The target was an AP endonuclease from Kitasatospora, or possibly one domain of it. Its site consisted of a strand and the adjoining loops, bordered by helices bearing several glutamates.

Target sequence: MTTPRTPRVLVVGIDGVRHDLLSEVAMPRLAEVAGAGFLVPVEVDADTPTMSGPCWATIVTGVTAAKHGVWGNHLAGNRLDVFPDFATRLAKLDGRRTFVAAGWEPLMLAMSGGPLFRAPGRSSYVAPAADTPEAWEEVDEEVIREAVHVLTTADPEASFVYLGAVDETAHFLGCGSRYRDAMRAADERLGRLLDAVRSRPGHRQEAWTVIVVTDHGHVDAGGHGGTTPEERTAWVACAGPDIPAAPPAGVIRHVDVAAQVYASLGRPADPHWTLDGRPFPVARPAPGAGPDATARVPATVGRS

Starting minibinder, 69 residues: MERIIVRFDGEKYILKKQDIFPIDGGKYIEIIATPYYNKRSDGTPKNMRVLNVPKEEIEDFSEEEIDED

Every judgment of binding came from a predicted interface, so structures and outcomes alike were computed rather than measured.

At the outset, the binder's Met48, Val50 and Asn52 made backbone hydrogen bonds with the target's Ala127, Tyr125 and Ser123. Binder residues Phe8, Tyr28 and Pro54 lay against target Arg122, which also formed salt bridges with the binder's Asp9 and Glu57. Each step mutated the incumbent, the best binder up to that point.

The first step changed phenylalanine 8 to aspartate and tyrosine 28 to phenylalanine. From what the model said, this likely diminished binding. Phe28 kept the tyrosine's contacts with target Gly121 and Arg122, but Asp8 left the arginine and only grazed His149. Binder Asp9 also lost its salt bridge to Arg122, and a new one between binder Arg7 and target Glu146 apparently did not compensate.

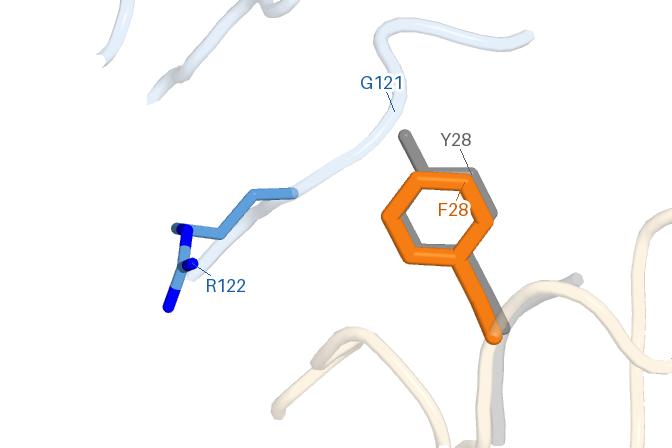
Tyrosine 28 to phenylalanine beside target Gly121 and Arg122, with the old side chain gray, the new one orange and target residues blue. In every panel, a dashed line is a polar contact in that particular model; the text goes by what most predictions agree on, which may be fewer bonds.

After tyrosine 28 to aspartate and valine 50 to histidine, predicted binding deteriorated sharply. The model could no longer place the binder with confidence. Tyr28 had covered target Gly121 and Arg122, and Val50 had rested on Leu109 and Tyr125. Both replacements were more polar and may have spoiled this packing.

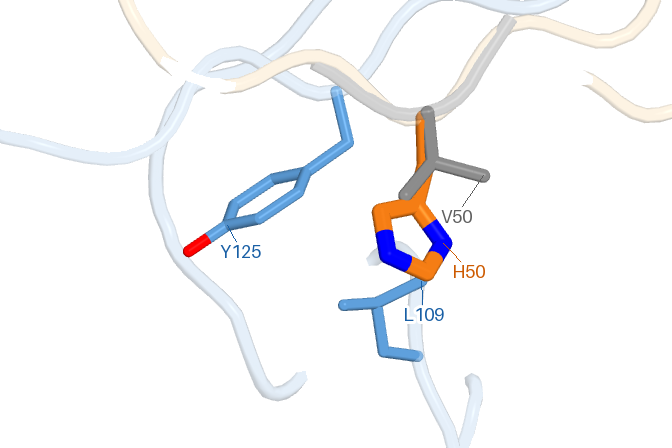
Valine 50 to histidine, with target Leu109 and Tyr125.

According to the structural model, asparagine 47 to phenylalanine with asparagine 52 to threonine decreased binding. Thr52 preserved the hydrogen bonds to target Ser123. Phe47, in a loop, gave up a hydrogen bond to the backbone of target Ala127 and reached Glu138 and Glu142, perhaps a poor exchange. Binder Tyr28 also slipped off target Arg122.

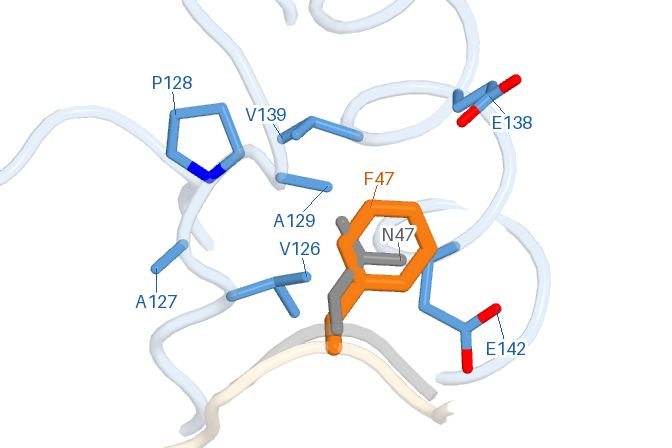
Asparagine 47 to phenylalanine, with target Val126, Ala127, Glu138 and Glu142.

Phenylalanine 21 to arginine with asparagine 47 to leucine likely enhanced binding, the model indicated, and this variant became the incumbent. Leu47 also gave up the hydrogen bond, but settled among target Val126, Ala129, Glu138, Val139 and Glu142, where the valines and alanine offered an aliphatic side chain nonpolar company. Position 21 had no steady target contact before or after. The visible gain lay at 47, although the pairing left the credit unassigned.

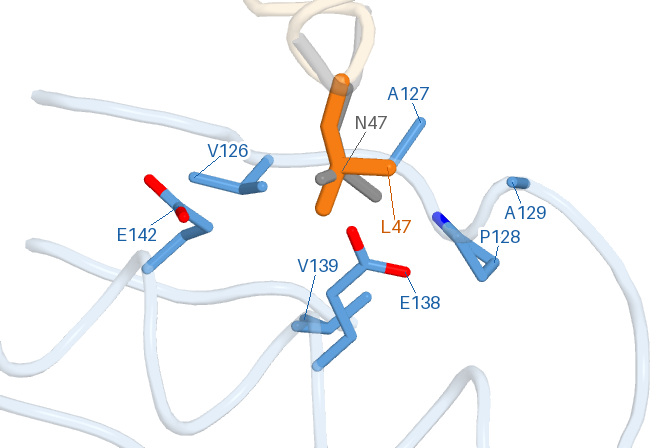
Asparagine 47 to leucine, with target Val126, Ala129 and Val139.

Modelled binding after methionine 48 to leucine and isoleucine 66 to valine remained comparable, and the incumbent stood. Leu48 lay against target Ala127 as methionine had and kept the backbone hydrogen bond, which needs no particular side chain. Position 66 stayed out of the interface.

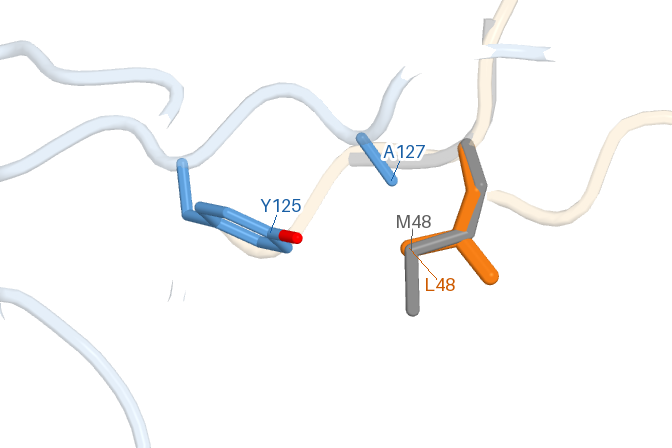
Methionine 48 to leucine, with target Tyr125 and Ala127.

In the structural model, leucine 15 to valine with tyrosine 28 to serine decreased binding. Position 15 did not engage the target. The short Ser28 merely brushed target Gly121 and no longer reached Arg122, suggesting that the ring's bulk had been useful. Farther off, binder Arg40 lost a salt bridge to target Glu138, and Leu47 drew away from target Ala129.

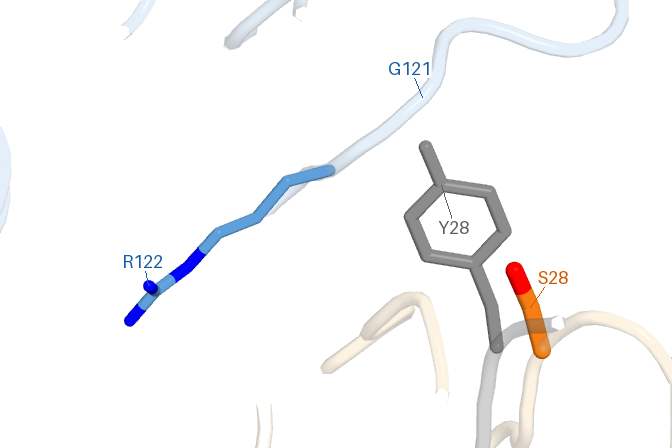
Tyrosine 28 to serine, with target Gly121 and Arg122.

The next step changed leucine 51 to phenylalanine and proline 54 to arginine, which by the model's account likely diminished binding greatly. The binder adopted a different pose, with Phe51 against target Arg122, whereas leucine had lain on Ser124. Arg54 found no lasting partner. A positive charge in place of the proline beside Arg122 may have been repelled, or the larger ring may not have fitted.

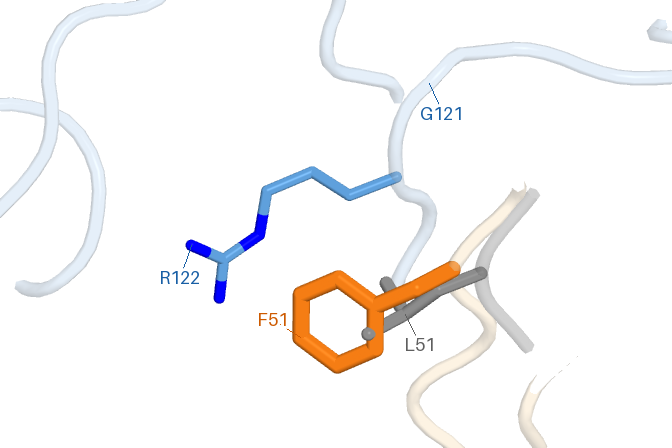
Leucine 51 to phenylalanine near target Gly121 and Arg122, with the old binder laid onto the new pose.

After aspartate 24 to glutamate and arginine 49 to isoleucine, computed binding deteriorated severely. The pose changed again, although Glu24 retained the salt bridge to target Lys92. In the incumbent, Arg49 had lain across target Val126 and paired with Glu146, while Ile49 ended up against Arg122. Loss of that charge pair was the more plausible cause.

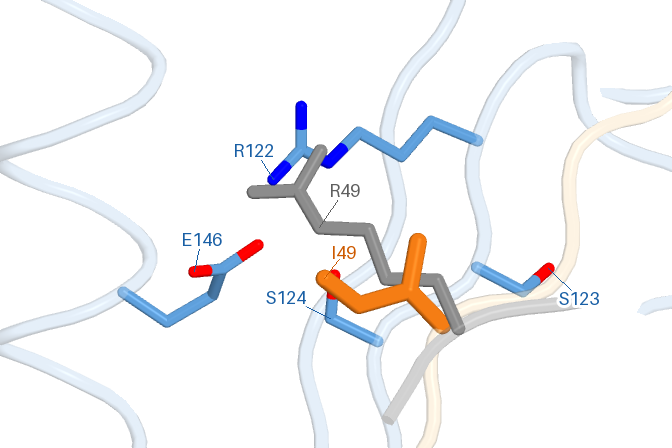
Arginine 49 to isoleucine near target Arg122 and Glu146, with the old binder laid onto the new pose.

According to the model, leucine 47 to phenylalanine with glutamate 57 to tyrosine greatly decreased binding. No reliable pose emerged. The ring may have crowded the leucine's niche by target Val126 and Val139. Glu57 had only skimmed target Arg122 in this incumbent, but its charge may still have helped at a distance.

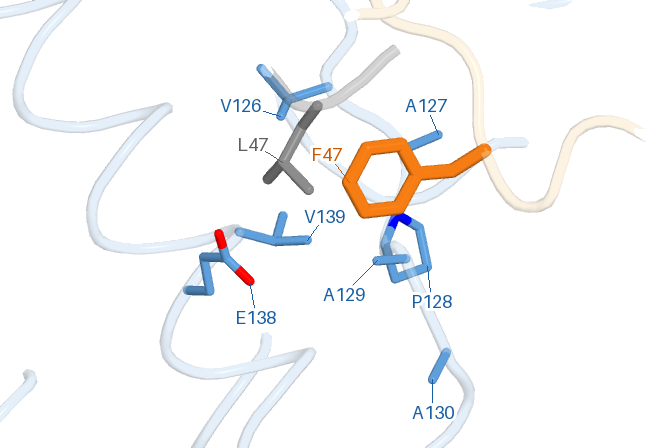
Leucine 47 to phenylalanine near target Val126, Ala129 and Val139, with the variant laid onto the earlier pose.

Returning leucine 47 to asparagine while changing phenylalanine 61 to isoleucine likely had little effect on binding, the model suggested, and neither mutation was kept. Asn47 recovered its hydrogen bond to target Ala127 in exchange for the broader packing, and position 61 made no steady contact. Leucine and asparagine thus seemed to be workable alternatives, a caution against crediting the earlier gain to leucine alone.

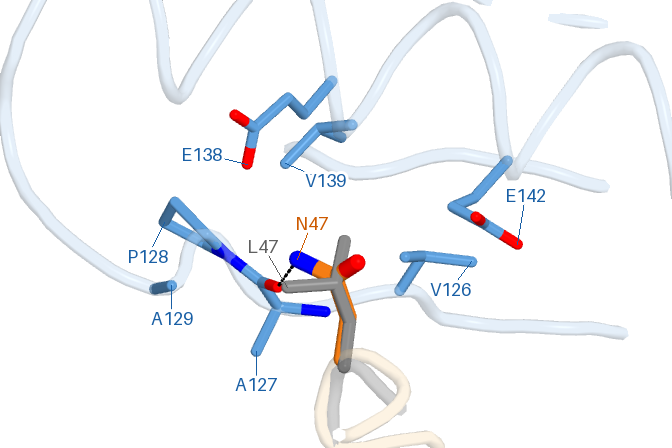
Leucine 47 to asparagine, with target Val126, Ala127 and Val139.

Predicted binding after aspartate 9 to glutamate and leucine 47 to phenylalanine deteriorated. The longer Glu9 lost both the salt bridge to target Arg122 and the hydrogen bond to His149, yet stayed near the like charge of Glu146. Phe47 missed target Val139, and binder Arg40 parted from target Glu138. Either mutation could have been responsible.

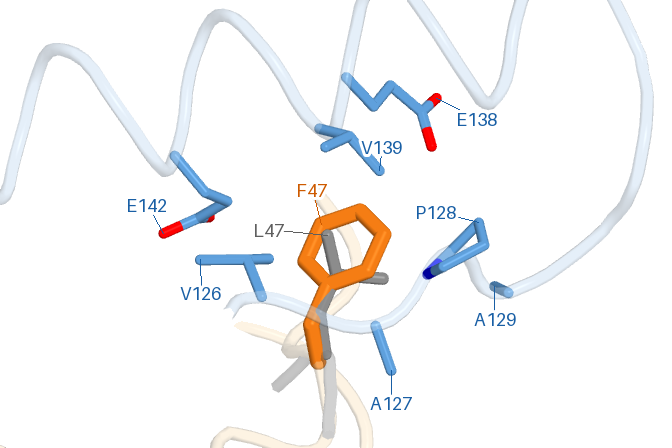
Leucine 47 to phenylalanine, with target Val126, Glu138 and Val139.

By the structural model, leucine 47 to tyrosine with methionine 48 to histidine decreased binding. His48 preserved the contacts with target Ala127. Tyr47 gained a hydrogen bond to target Glu138 but lost touch with Val139, and binder Arg40 again lost its salt bridge to Glu138. The repetition suggested that aromatic rings fitted this niche less well than leucine.

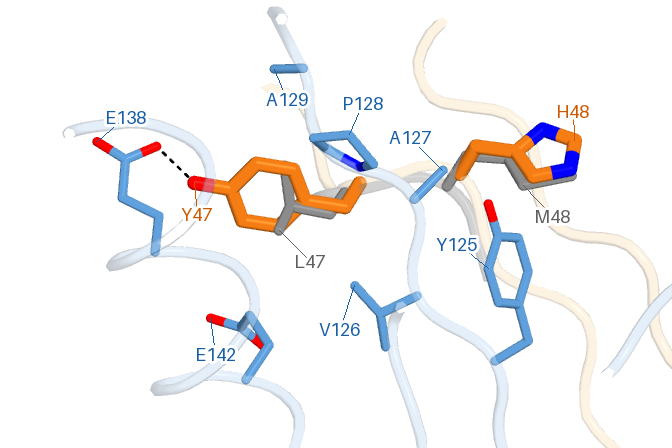
Leucine 47 to tyrosine and methionine 48 to histidine, with target Tyr125, Ala127 and Glu138.

From what the model said, arginine 49 to glutamate with glutamate 57 to lysine likely diminished binding drastically. The binder's placement became uncertain. In the old pose, Glu49 would have faced target Glu146 and Lys57 would have approached target Arg122, so both reversals probably turned attraction into repulsion.

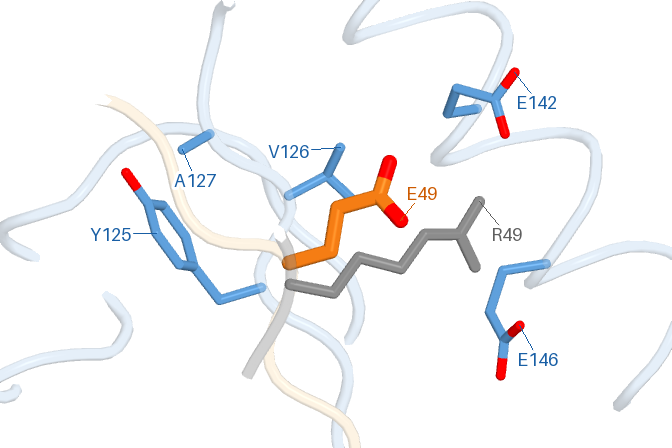
Arginine 49 to glutamate near target Glu142 and Glu146, with the variant laid onto the earlier pose.

After glutamate 30 to arginine and methionine 48 to leucine, modelled binding improved, and both mutations passed into the incumbent. Leu48 now lay against target Tyr125 as well as Ala127, while Arg30 just reached Leu109. Since Leu48 had brought no gain when paired with Val66, the arginine or the combination probably mattered, though so faint a contact did not explain how.

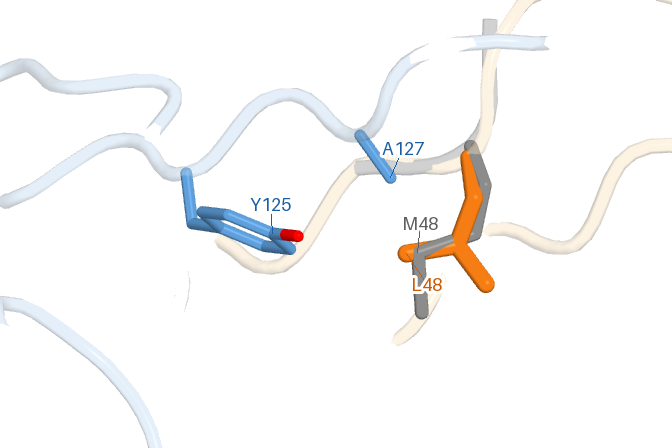
Methionine 48 to leucine, beside target Tyr125 and Ala127.

According to the structural model, leucine 51 to methionine with isoleucine 66 to valine left binding essentially unaffected, and the incumbent was retained. The flexible Met51, similar in size to leucine, rested on target Ser124 in the same way. Position 66 again had no steady contact.

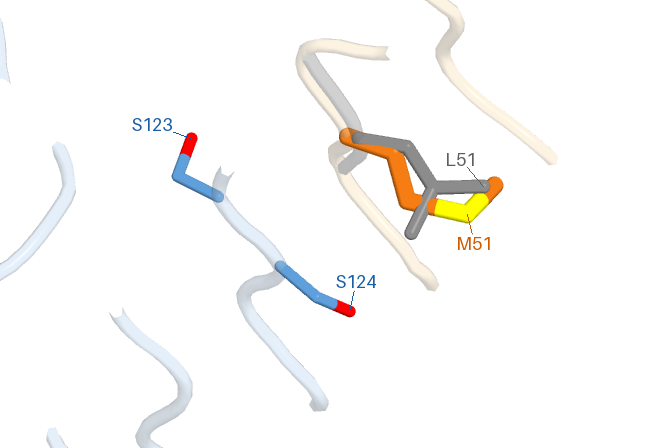
Leucine 51 to methionine, with target Ser123 and Ser124.

The best design carried phenylalanine 21 to arginine, glutamate 30 to arginine, asparagine 47 to leucine and methionine 48 to leucine. It was predicted to bind far better than the starting binder, through a confidently modelled interface.

Final sequence: MERIIVRFDGEKYILKKQDIRPIDGGKYIRIIATPYYNKRSDGTPKLLRVLNVPKEEIEDFSEEEIDED

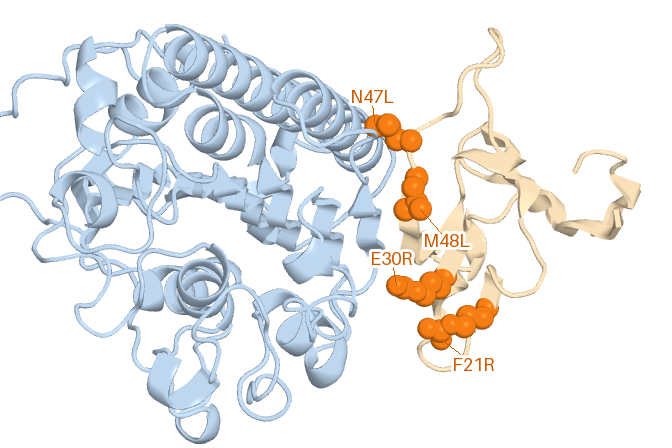
The final complex, with the target pale blue, the binder pale orange and side chains that differ from the start as orange spheres.

Overall, the predictions favored a binder whose backbone at 48, 50 and 52 paired with target Ala127, Tyr125 and Ser123. Along this stretch they favored moderately sized nonpolar side chains: leucine at 47, where asparagine also served, leucine or methionine at 48 and 51, and valine at 50. Around target Arg122 they favored keeping the binder's Asp9, Pro54, Glu57 and an aromatic ring at 28, with Arg40 and Arg49 facing the target's glutamates and an acid at 24 facing Lys92. Arginines at 21 and 30 accompanied the gains without a clear structural reason. Because mutations came in pairs, the changes to avoid were inferences: rings at 47 or 51, small polar residues at 8 or 28, histidine at 50, a longer acid at 9, loss of the positive charge at 49, and positive charge at 54 or 57, beside the target's own arginine.